User: What chemical problem does this site on thioredoxin from Dependentiae bacterium pose for a nanobody?

Target: MVQDITNNTFKKEVLESTKPVIIDAYASWCGPCQHMSPIFEEVANALGDSCTFFKLNVDEERELAAHLSIASIPTFLFFKNGVLASTESGYLSKADFEGKVTKLVKS

Starting nanobody: EVQLVESGGGLVQPGGSLRLSCVGSGRTFRVQAWGWYRQAPGQEPEFLARIFIMDYTRYADSVKGRFTISRDLAKSTVYLQMDYLKPEDTAVYYCNAILFGSLEEAWGQGTQVTVSS

Expert: The binder must cover hydrophobic side chains on helices and a neighbouring strand while satisfying the polar groups among them, including the strand's backbone. At the start, CDR2 faces the helices around target F10, L15 and H67, while CDR1 and CDR3 meet the strand around target L84. Numbering runs sequentially along each chain, without an antibody scheme. All structures and outcomes here are computed predictions, untested by experiment.

User: Binder M54 lies against target E63, L64 and H67. Binder Y56 hydrogen-bonds to target N7 and covers F10, K11 and L15. Is binding preserved with M54Q and Y56F?

Expert: No, predicted binding falls sharply, so the start remains the working design. No reliable pose emerges. Glutamine may be too polar beside target L64, but this round cannot separate the mutations.

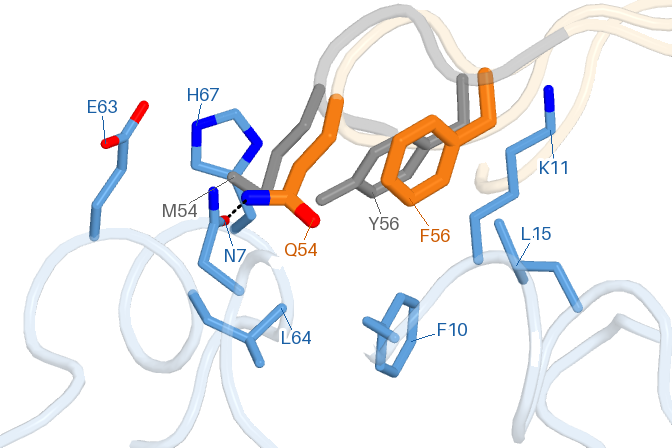
M54Q and Y56F, with old side chains gray, new ones orange, and target N7, F10, L64 and H67 among the blue residues. In every panel, a dashed line is a polar contact in that particular model; the description keeps to bonds found in a majority of the models.

User: Binder F52 touches target L15, and binder M54 touches target L64 and H67. Do F52K and M54F together hurt or help?

Expert: They hurt badly in the prediction, leaving no dependable pose. Placing lysine's charge against a leucine is one plausible cause.

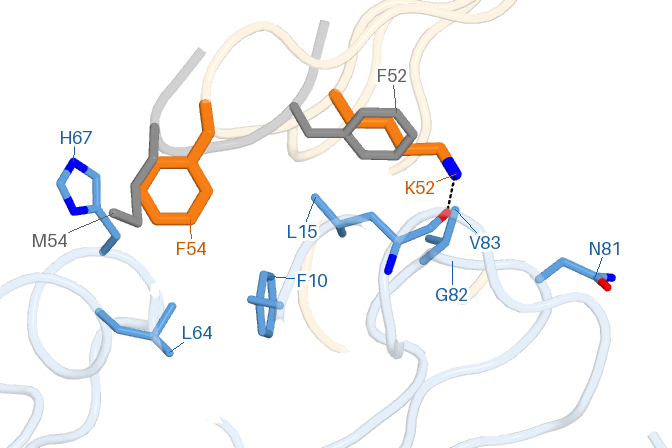
F52K and M54F with target F10, L15, L64, H67 and V83.

User: Binder Y56 bonds to target N7, and binder I98 in CDR3 rests on target V83. Does Y56F with I98K make the association less stable?

Expert: Yes, the modelled association is far less stable, and its geometry is uncertain. Burying lysine against valine could cost hydration without supplying a charged partner.

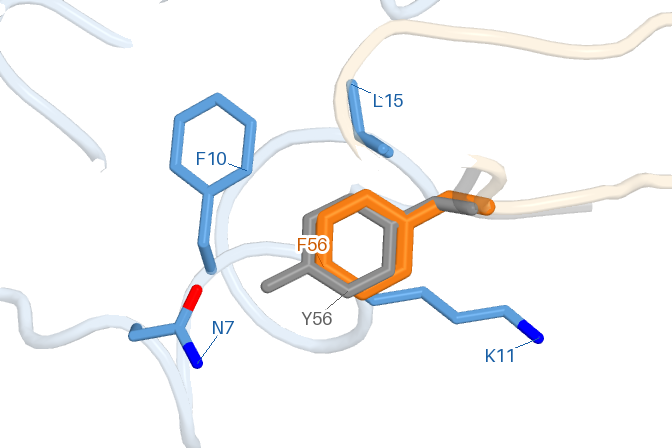
Y56F with target N7, F10, K11 and L15.

User: Binder M54 reaches target E63 and L64, while binder L103 in CDR3 covers target A85. Is M54R with L103Y an improvement over the working design?

Expert: No, it is predicted to be a large step backward. With no trustworthy pose, there is no evidence of a salt bridge to target E63. Either larger, more polar residue might fit poorly.

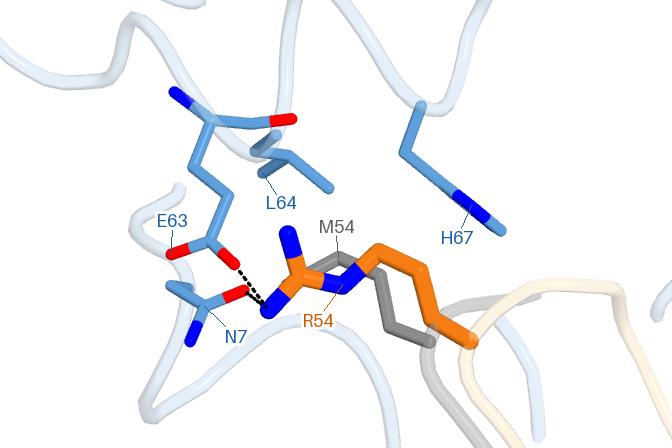
M54R with target N7, E63, L64 and H67.

User: Binder Q32 in CDR1 contacts target V83 and L84, and both it and binder S102 hydrogen-bond to that leucine's backbone. Are Q32F and S102L worth it?

Expert: Probably not; binding is predicted to fall steeply, with no settled placement. Phenylalanine cannot replace glutamine's side-chain hydrogen bond, which may leave the strand unsatisfied.

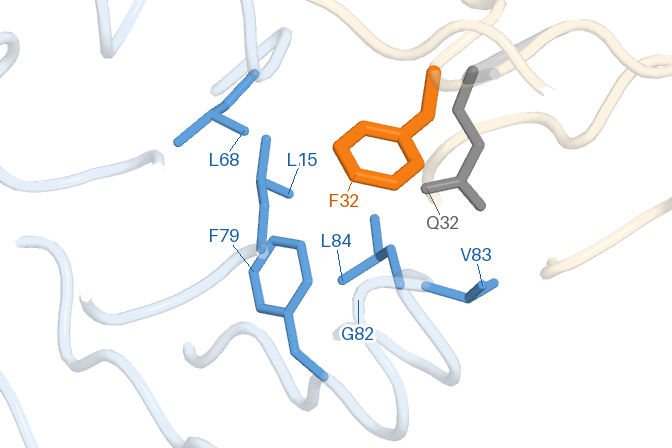
Q32F with target F79, G82, V83 and L84.

User: Binder G101 grazes target L84, A85 and S86, and binder L103 sits on target A85. Can G101T with L103F be regarded as beneficial?

Expert: No, the pair is inconsequential for predicted binding and is not kept. Binder F103 spreads over target L84, A85 and S86, while T101 finds no lasting partner. The hydrogen bonds from binder T57 to target K11 and binder S102 to target L84 disappear, perhaps cancelling the extra packing.

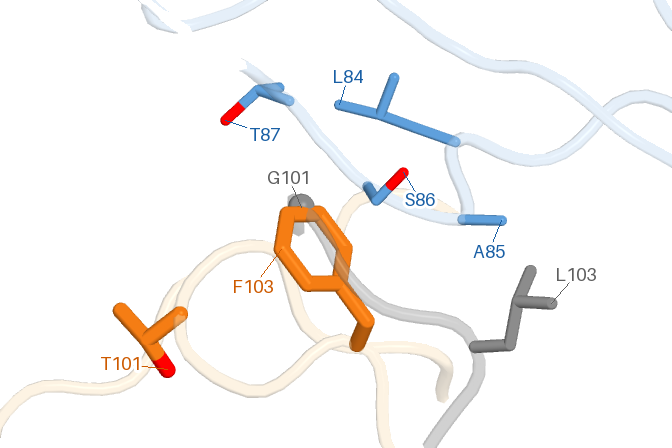
G101T and L103F by target L84, A85, S86 and T87, with the old binder overlaid on the new pose.

User: Q32I and S102I replace both binder residues that bond to target L84's backbone. Is binding preserved?

Expert: No, it is predicted to be greatly reduced, and no convincing complex forms. Hydrophobic pairs have now failed twice here, suggesting that at least one position needs its original polarity or shape.

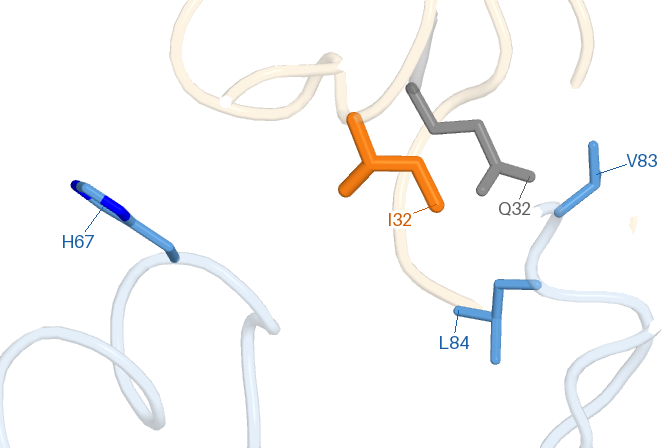
Q32I with target H67, V83 and L84.

User: Binder I53 nestles against target F10, H67 and L68, and binder L103 against target A85. Do I53P and L103Y hurt or help?

Expert: They hurt predicted binding severely, and the pose is unresolved. Proline could distort CDR2, although L103Y is now common to two failures.

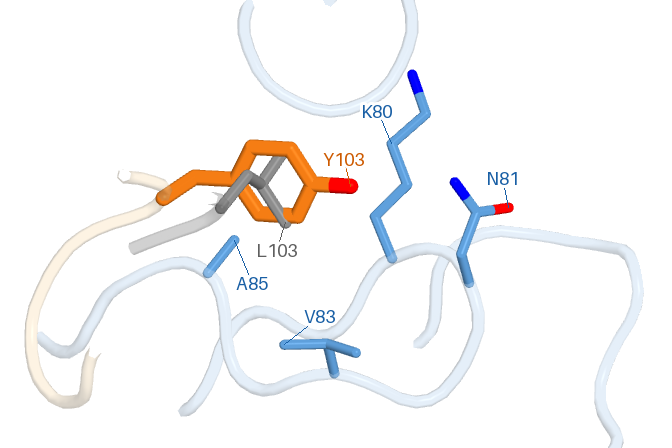
L103Y with target K80, N81, V83 and A85.

User: Binder G101 skims the strand, and binder S102 pairs backbone to backbone with target L84. Does G101S with S102Y destabilize the association?

Expert: Yes, the computed association is less stable. Binder S101 makes no steady contact, and Y102 loses the backbone bond, only brushing target A85. Since side chains do not form that bond, the loop has probably shifted.

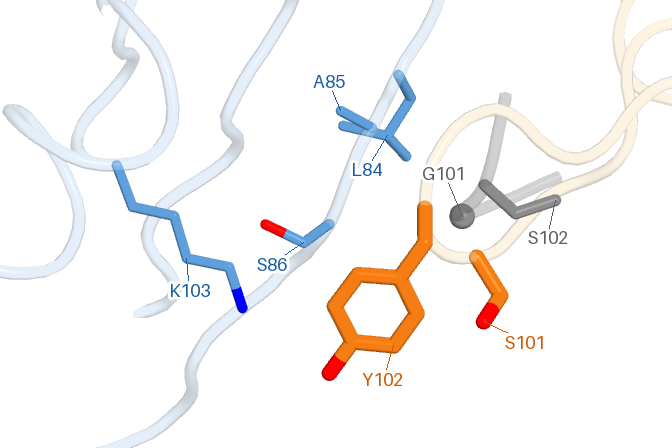
G101S and S102Y with target L84, A85, S86 and K103.

User: Binder Y56 bonds to target N7, and binder I98 touches target V83. Is Y56F with I98V an improvement?

Expert: No, predicted binding is on par, so the start remains the working design. Binder F56 loses the bonds to target N7 but still covers F10, K11 and L15, and binder V98 still meets target V83. The hydroxyl thus looks dispensable, which casts suspicion on M54Q and I98K in the earlier rounds.

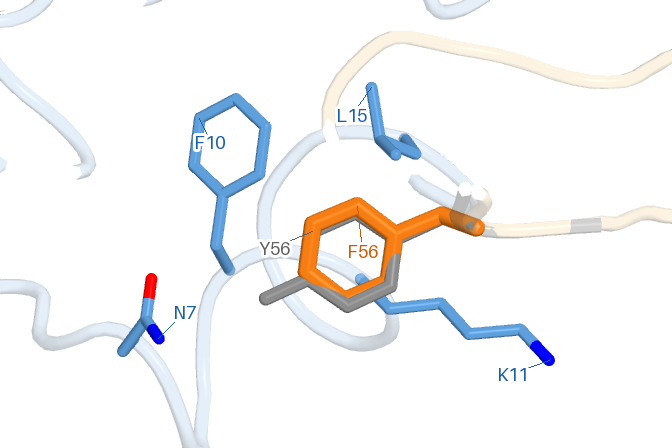
Y56F beside target N7, F10, K11 and L15.

User: Binder M54 leans on target L64 and H67, while binder G101 lightly meets the strand. Are M54A and G101F worth it?

Expert: Probably not; a large loss of binding is expected. No clear pose explains it, but alanine may leave a gap, or phenylalanine may crowd the strand.

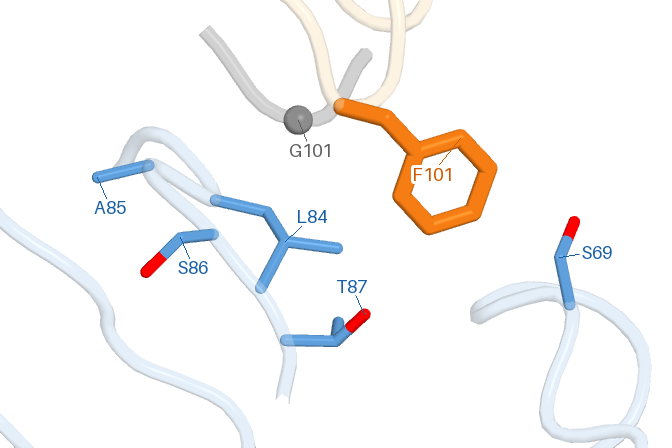
G101F with target S69, L84, A85, S86 and T87.

User: Binder F100 presses on target L84, which binder G101 only skims. Are F100W and G101P beneficial?

Expert: No, they are strongly detrimental to predicted binding, with no credible placement. A larger ring and a constrained backbone could each disturb the fit of CDR3.

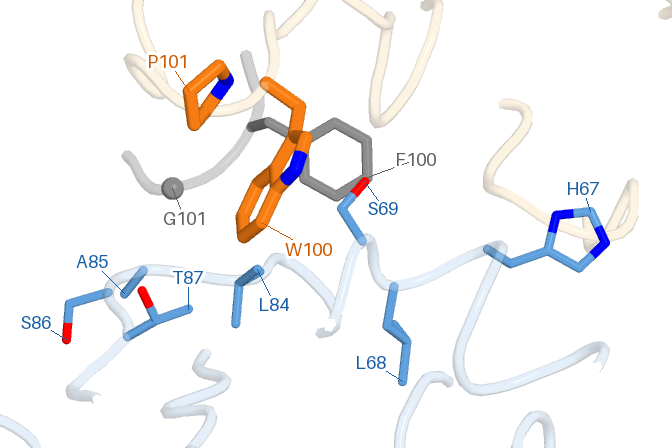
F100W and G101P with target L68, S69, L84 and T87.

User: Binder I53 contacts target F10, H67 and L68, and binder G101 brushes target L84 through S86. Is binding preserved with I53L and G101N?

Expert: Preserved and improved, by prediction, so both enter the working design. Binder N101 lies along target L84, S86 and T87, hydrogen-bonding to T87's backbone and side chain. Binder L53 only grazes target H67 and L68. Elsewhere, binder F52 gains target G82, binder M54 leaves target E63, and binder T57 loses its bond to target K11. Asparagine's amide, both donor and acceptor, probably drives the gain, though it is not tested alone.

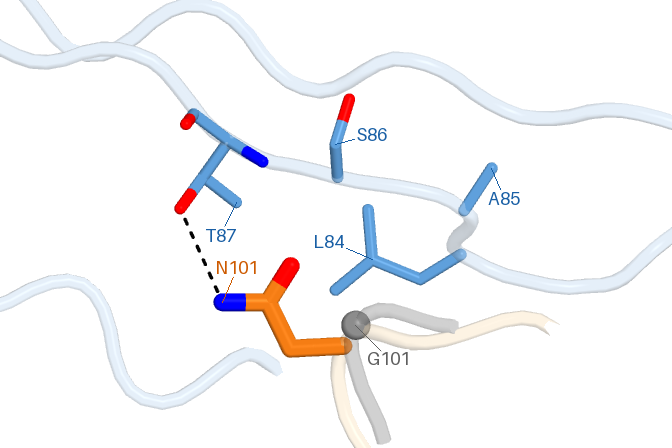
G101N with target L84, A85, S86 and T87.

User: In this working design, binder R30 in CDR1 hydrogen-bonds to target S69, and binder Y56 covers target K11 and L15. Do R30N and Y56Q hurt or help?

Expert: They hurt modelled binding greatly, and the pose becomes unreliable. Asparagine may lack arginine's reach, and glutamine lacks tyrosine's broad packing surface.

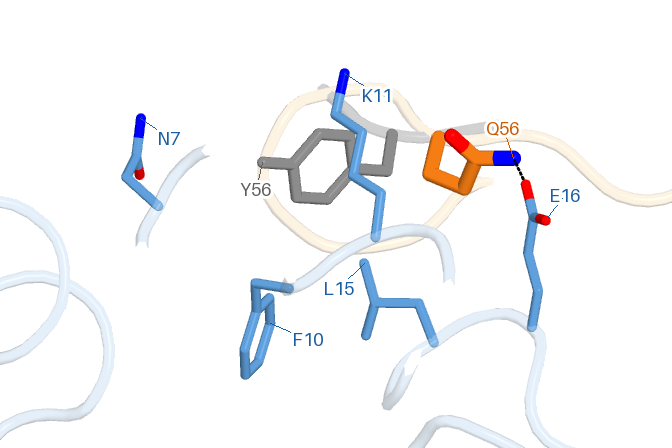
Y56Q with target N7, F10, K11, L15 and E16.

User: Binder R30 bonds to target S69, and binder L53 lightly touches target H67 and L68. Does R30T with L53I make the association less stable?

Expert: Yes, predicted stability drops. Restored binder I53 packs against target F10 and L68, but binder T30 has no steady partner, and binder N101 loses its bond to target T87's side chain. The lost hydrogen bonds seem to outweigh the recovered packing.

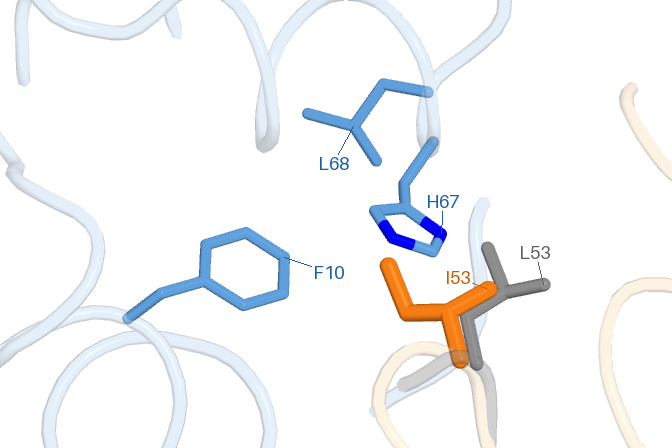
L53I with target F10, H67 and L68.

User: Binder M54 touches target L64 and H67, while binder R58, also in CDR2, has no consistent contact. Is M54F with R58K an improvement?

Expert: Yes, a predicted improvement, and both are carried forward. Binder F54 keeps target L64 and H67 and adds F10 and L15, while binder K58 still has no steady contact. A ring bridging these helical surfaces is the likelier cause. That also points to F52K in the earlier failure with M54F, although the background differed.

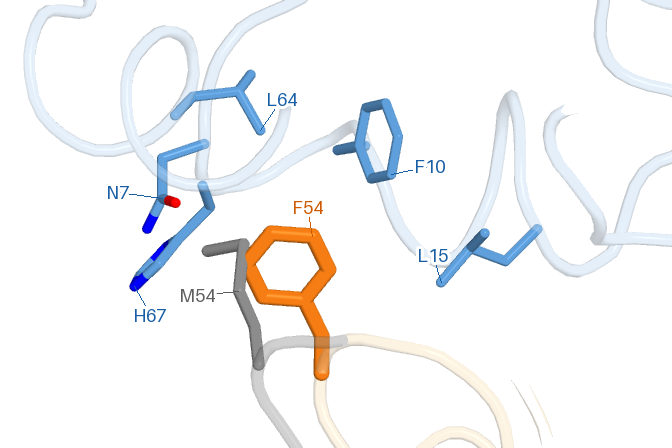
M54F with target N7, F10, L15, L64 and H67.

User: Binder I98 now just grazes target V83, and binder N101 bonds to target T87. Are I98L and N101W worth it?

Expert: Probably not; binding is predicted to fall heavily, with no well-defined pose, so the working design stands. Tryptophan probably cannot reproduce the compact amide's hydrogen bonds.

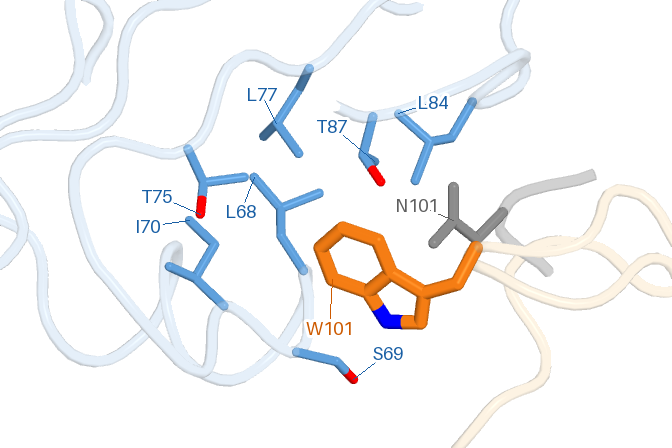
N101W with target L68, S69, I70, L84 and T87.

User: Which design is best overall?

Expert: The one carrying I53L, M54F, R58K and G101N. It is predicted to bind far better than the start, with a confidently modelled interface.

Final nanobody: EVQLVESGGGLVQPGGSLRLSCVGSGRTFRVQAWGWYRQAPGQEPEFLARIFLFDYTKYADSVKGRFTISRDLAKSTVYLQMDYLKPEDTAVYYCNAILFNSLEEAWGQGTQVTVSS

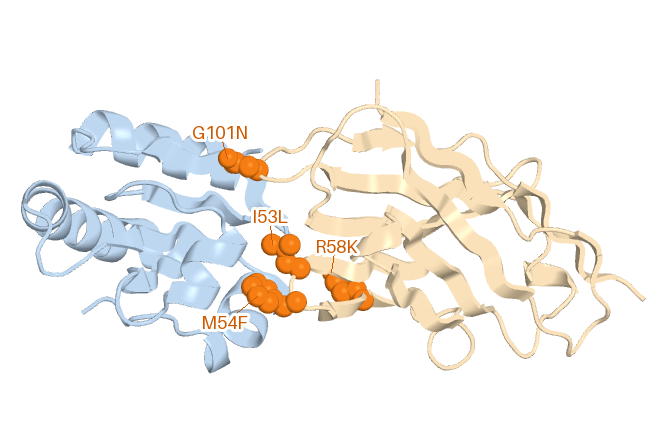
The final complex, with the target pale blue, the binder pale orange, and side chains changed from the start as orange spheres.

User: What does this target want from a binder?

Expert: The predictions favor aromatic packing on the helices and hydrogen bonds along the strand. Binder F54 spans target F10, L15, L64 and H67. Binder Y56 covers target K11, L15 and E16, its ring apparently mattering more than its hydroxyl. Further hydrophobic cover comes from binder F52 on target G82 and V83, binder F100 on target L68, S69 and L84, and binder L103 on target A85.

For polar contacts, they favor amides at binder Q32 and N101, bonding to target L84 and T87 respectively. Small binder S102 pairs its backbone with target L84, and long binder R30 reaches target S69 and the backbone of H67.

They disfavor lysine at binder 52 or 98, small or polar residues at 54, hydrophobic replacements at 32 and 102 together, large rings at 101, and proline at 53 or 101. Because every round pairs mutations, these preferences for single positions remain inferences.